Biochemist: The target is a bacterial pentapeptide repeat-containing protein: MATIYDKKGNIIIEKTEFNSNELLDFCRKQKISLRDANFKEQNLVGLDFNSLDLIGADFTDAILQYCNFQSSIISNANFTTAVLKNAYMQDVIANETNFKNCSLQNIISISARFVNCDFSGADLRENNFLKTKILNPVFKNTLISNTIGDMKNICSLQVEKFFISFNSQDIAIGCKQESISWWKNVKNEELNDGREDYTQVWNAYKDILFKIIDIKKGVKI

The starting minibinder is: MSLEELFEDFKEALERMGFKVIAYIPDDDEDPENGRLFFFEFTKQDPDGRIEYIRMYFLFEDEEEE

Structural biologist: All structures and binding effects here are computed, not measured, and may be mistaken.

Biochemist: The first step is D31→R, in a binder loop with no steady target contact. Would that make a poorer binder?

Structural biologist: Yes, a poorer one is predicted. It cannot be placed reliably on the target, so contacts offer no explanation.

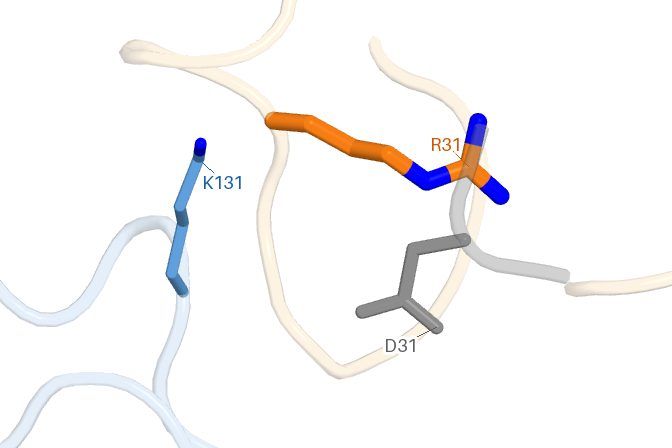
D31→R near target K131, with the old side chain gray, the new one orange and the target blue. Here and below, any dashes link polar atoms that lie close in one sampled model; only those that persist from model to model count as bonds in the text.

Biochemist: Does pairing D31→R with E63→Y, at another loop position without a lasting contact, make the binder stickier?

Structural biologist: No, far less sticky than the start in the prediction. No dependable pose emerges, and the cause is unclear.

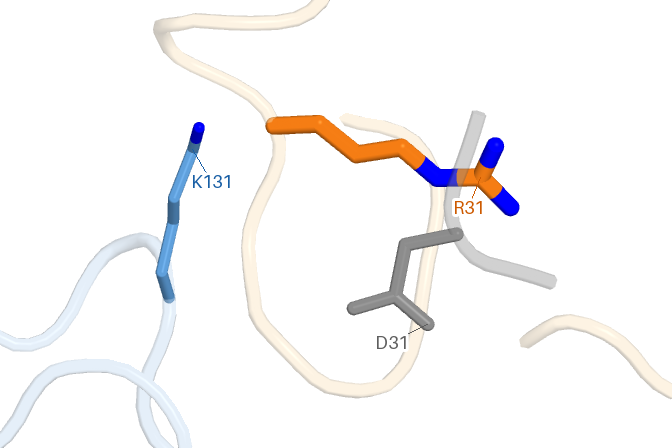
The D31→R edit of this pair, near target K131.

Biochemist: Binder L14, in the first helix, packs against target I208. Binder L59, in the third strand, touches target M151 and K152, and its backbone hydrogen-bonds to K216. Would L14→K with L59→Y be stronger or weaker?

Structural biologist: Weaker, as modelled, with an uncertain pose. A charge beside hydrophobic I208 could be costly, or the tyrosine may not fit.

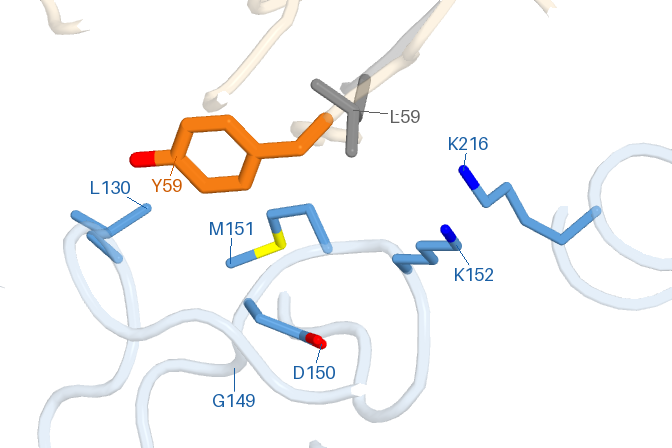
L59→Y among target L130, M151, K152 and K216.

Biochemist: Suppose E63→Y were present alone, replacing that unengaged loop glutamate. Would the binder be poorer?

Structural biologist: Yes, far poorer by prediction, with no trustworthy placement. This edit could account for much of the loss when paired with D31→R, though contacts don't say why.

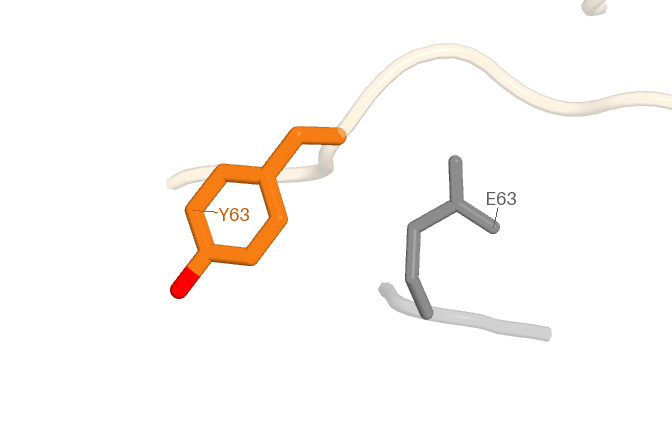
E63→Y, with no target residue close enough to draw.

Biochemist: Binder M17, in the helix, only grazes target I208. Does M17→Y make the design stickier?

Structural biologist: No, it is predicted to be less sticky, with no pose firm enough to interpret. The start remains the best design so far.

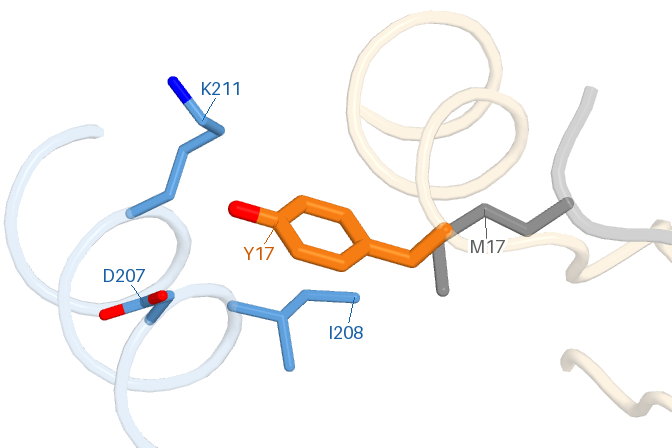
M17→Y beside target D207, I208 and K211.

Biochemist: Binder A13, in the helix, has no steady partner, and loop residue N34 just brushes target L130 and K131. Would you call A13→L with N34→D stronger or weaker?

Structural biologist: Stronger, as computed, so both are carried forward. L13 packs against target K211, D34 forms a salt bridge with target K133, and binder F10 reaches target I221. Added nonpolar surface and charge pairing could both help, but their shares can't be separated.

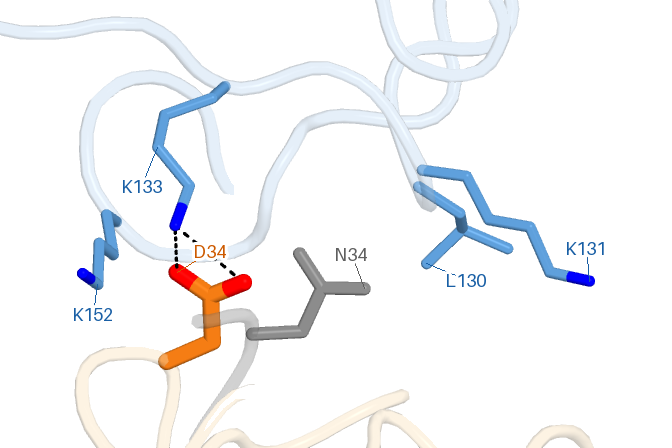
N34→D with target L130, K131, K133 and K152.

Biochemist: In that design's helix, L6 lies against target I215, G218, V219 and K220. Would L6→I make a poorer binder?

Structural biologist: Yes, poorer in the model. Of those partners it keeps only I215, and binder F10 loses target I221, although binder Y53 gains target Q158. Branching nearer the backbone probably shortens the side chain's reach.

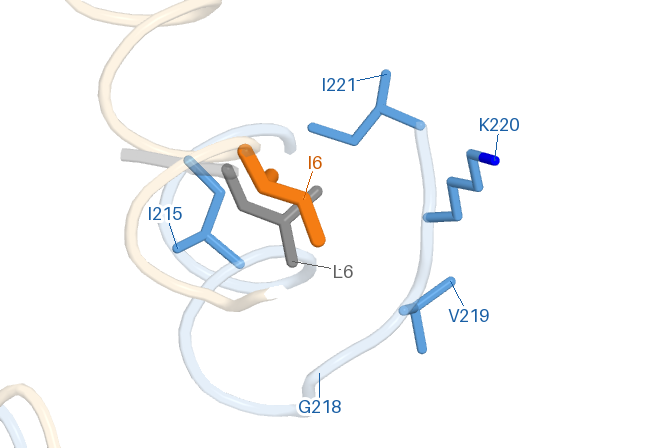
L6→I with target I215, G218, V219, K220 and I221.

Biochemist: On the binder's third strand, R50 forms a salt bridge with target E160, and Y57 rests on target L130 and M151. Do R50→E and Y57→F make it stickier?

Structural biologist: No, the prediction is less sticky. F57 keeps both partners, while E50 has no stable contact. That suggests the charge reversal is responsible, though neither edit is isolated.

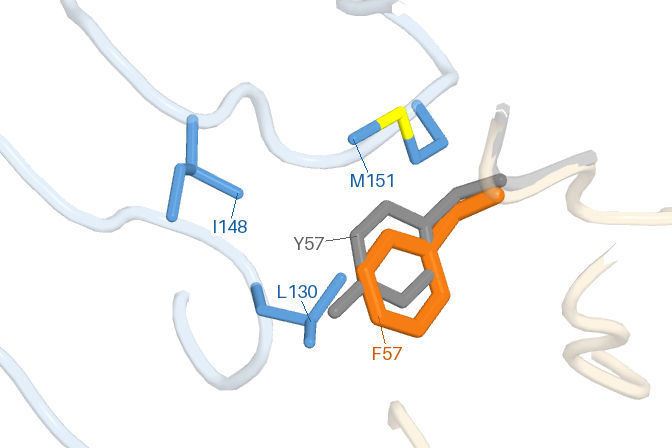
Y57→F with target L130, I148 and M151.

Biochemist: Binder F10, in the helix, sits among target I208, K211, I212, I215 and I221, and strand residue M56 meets target L157 and I212. Is the result of F10→Y with M56→Y stronger or weaker?

Structural biologist: Far weaker, as predicted, with no convincing pose. Both edits bring hydroxyls to a largely hydrophobic patch, where they may lack hydrogen-bond partners.

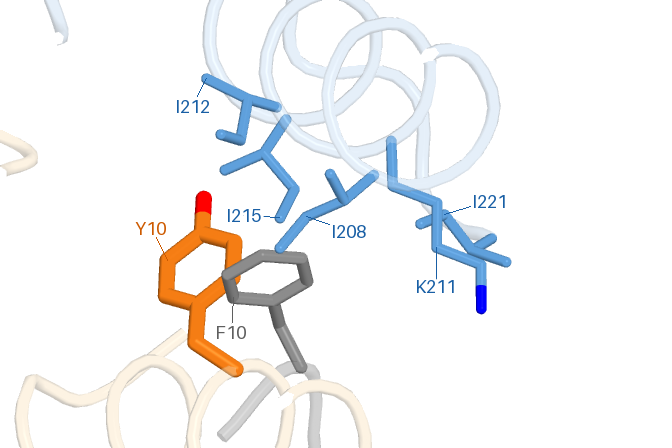
F10→Y among target I208, K211, I212, I215 and I221.

Biochemist: Suppose F10→W were present in that same patch, with L14→V shortening the binder leucine against target I208. Would binding be poorer?

Structural biologist: Yes, it is expected to be far poorer, and the placement is unresolved. Tryptophan may be too bulky, or valine too short and ill suited to a helix.

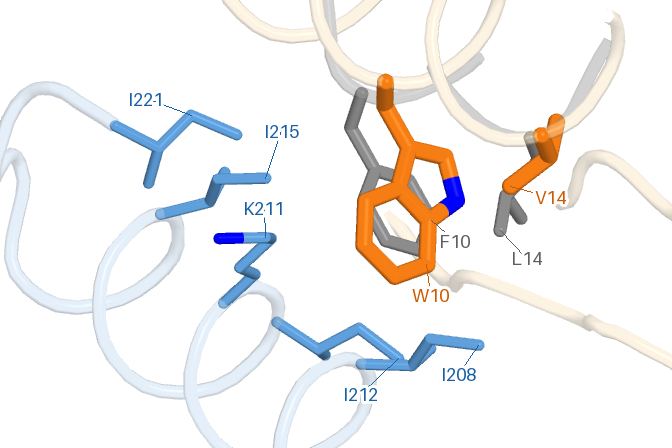
F10→W and L14→V with target I208, K211, I212, I215 and I221.

Biochemist: Binder I54, on the third strand, contacts target V159, Y205 and I208. Does I54→V make it stickier?

Structural biologist: No, far less sticky in the model. Valine keeps only V159, and the binder shifts, rearranging contacts near its N-terminus. The missing methyl group probably helps fill the space between the target's strand and helix.

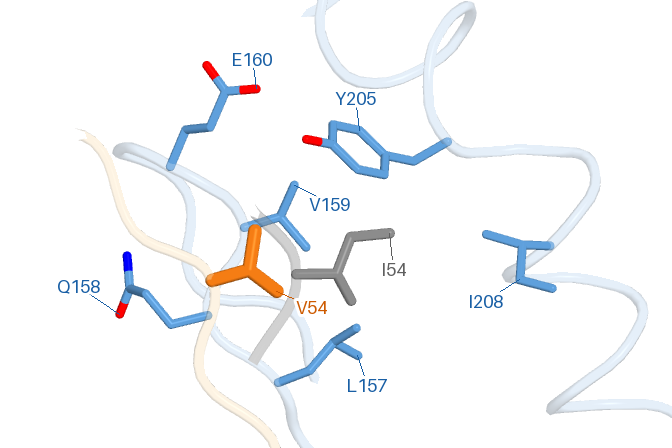
I54→V with target L157, V159, Y205 and I208.

Biochemist: On the same strand, binder R55 pairs backbone to backbone with target Q158, and binder L59 now touches target M151. Would R55→P with L59→A be stronger or weaker?

Structural biologist: Far weaker by prediction, without a reliable pose. Proline lacks an amide hydrogen and likely disrupts strand pairing, while alanine may give up packing.

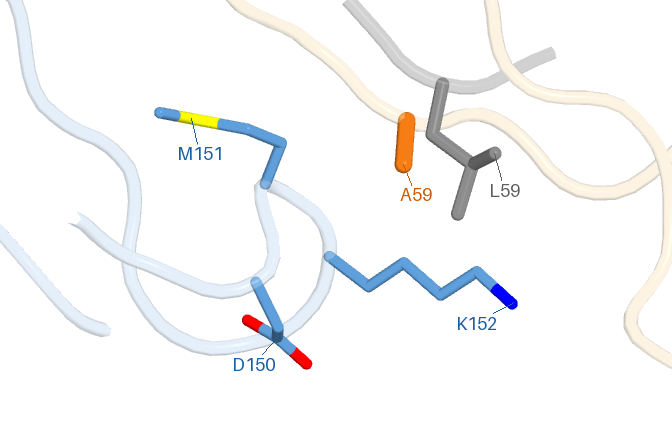
L59→A with target D150, M151 and K152.

Biochemist: Suppose M17→Y were added to the best design so far, which carries A13→L and N34→D. The methionine still only skims target I208. Would the binder be poorer?

Structural biologist: No, a far better one is predicted, and the edit is kept. Y17 packs against target I208 and hydrogen-bonds to K211. The pose shifts: binder L3 gains target M151 and K152, binder L6 trades target G218 and K220 for K216, and binder M1 leaves K220.

The same edit is unfavorable in the starting design, so context matters. Perhaps L13, one helical turn away, helps seat the ring, though D34 could also contribute.

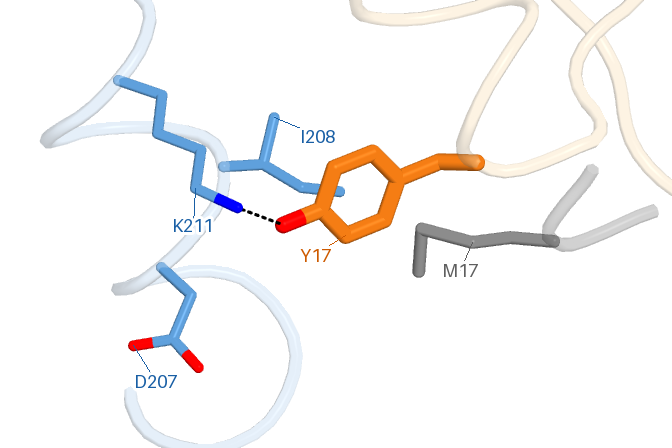
M17→Y with target D207, I208 and K211.

Biochemist: Binder P32 is in a loop and makes no consistent target contact. Does P32→Q make this design stickier?

Structural biologist: No, about equally sticky as computed, so it isn't kept. Glutamine finds no partner either, which probably explains the indifference.

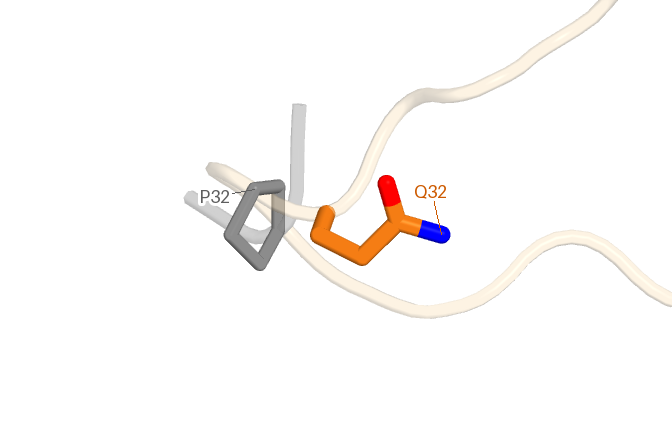
P32→Q, with no target residue near enough to show.

Biochemist: Binder L3, in the helix, now lies on target M151 and K152, and binder Y57 on target L130. Would L3→W with Y57→R be stronger or weaker?

Structural biologist: Far weaker in the prediction. Both keep their partners, W3 adds target D150, and R57 adds target I148, but binder I54 loses target L157. The contacts don't clearly explain so large a drop; extra bulk or a charge among hydrophobic residues might.

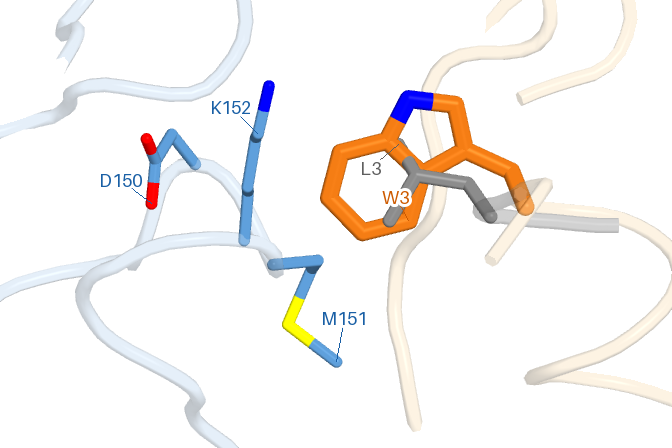
L3→W with target D150, M151 and K152.

Biochemist: Binder L14 now has only a glancing contact with target I208. Would L14→M make a poorer binder?

Structural biologist: Yes, far poorer as modelled. Methionine packs against target I208 and I212, and some contacts appear elsewhere, but binder L3 loses target M151 and K152, and binder L6 loses target K216. The longer side chain may lever the start of the helix away.

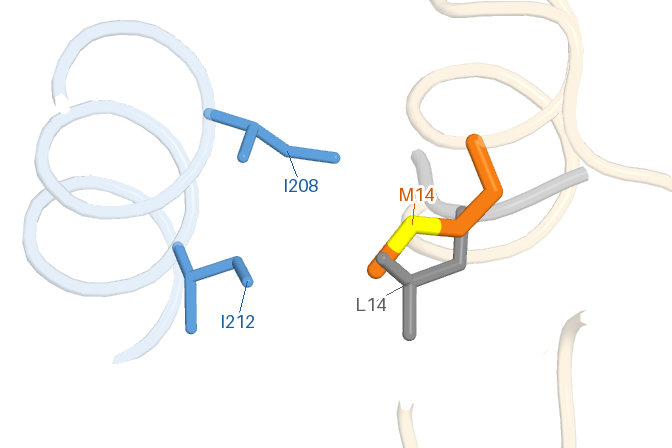
L14→M with target I208 and I212.

Biochemist: Binder E61, in a loop, forms a salt bridge with target K152. Does E61→A make it stickier?

Structural biologist: No, about equally sticky by prediction, and E61 stays. Alanine makes no steady contact, so the bridge seems to add little, perhaps because water competes for it.

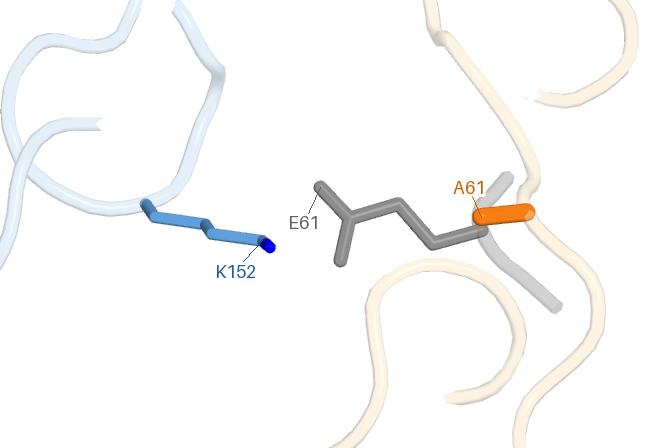
E61→A near target K152.

Biochemist: Binder D9, in the helix, touches target I215. Binder E52, in the third strand, hydrogen-bonds to target Y205 but sits near the like-charged target E160. Would D9→N with E52→N be stronger or weaker?

Structural biologist: Neither; predicted binding is comparable, so the pair isn't kept. N9 still touches I215, and N52 packs against E160 without the bond to Y205. Relieving repulsion may offset losing that bond.

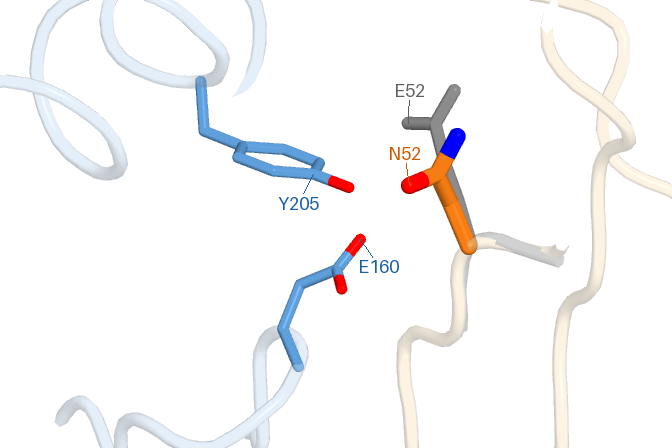
E52→N with target E160 and Y205.

Biochemist: Which design is best overall?

Structural biologist: The one carrying A13→L, M17→Y and N34→D, which has a confidently modelled interface and is predicted to bind far better than the start: MSLEELFEDFKELLERYGFKVIAYIPDDDEDPEDGRLFFFEFTKQDPDGRIEYIRMYFLFEDEEEE

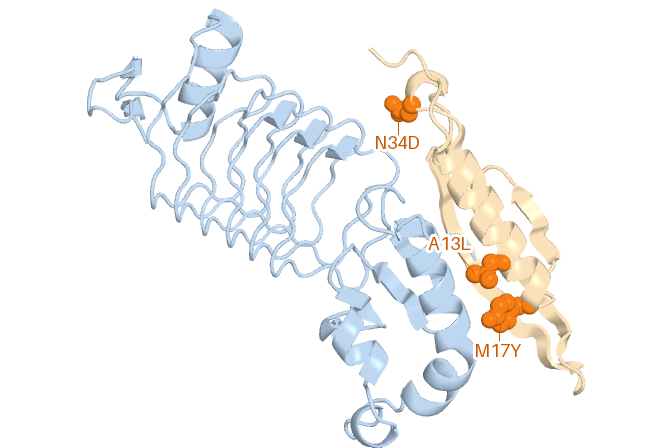
The final complex, with the target pale blue, the binder pale orange and the side chains changed from the start as orange spheres.

Biochemist: What does this target want from a binder?

Structural biologist: The predictions favor a largely hydrophobic helix face against target I208, K211, I212 and I215. That means leucine at binder positions 6 and 13, phenylalanine at 10, and tyrosine at 17, which helps with L13 and D34 present. D34's own role is uncertain, since its salt bridge is absent from the final interface. Leucine is also preferred at 14, and binder L3 covers target M151 and K152.

They also favor a strand whose Y53 and R55 pair with the backbone of target E160 and Q158. It needs isoleucine's full size at 54, and places binder M56, Y57 and F58 on target L157, L130 and M151, respectively.

Binder P32 and E61 tolerate the edits tried, but D31→R and E63→Y are unfavorable despite replacing residues without steady contacts. Paired edits suggest avoiding proline in the strand, charge reversal at binder R50, and extra charge or bulk in the hydrophobic patches. A gain in local contacts is no guarantee of better predicted binding when packing is lost elsewhere.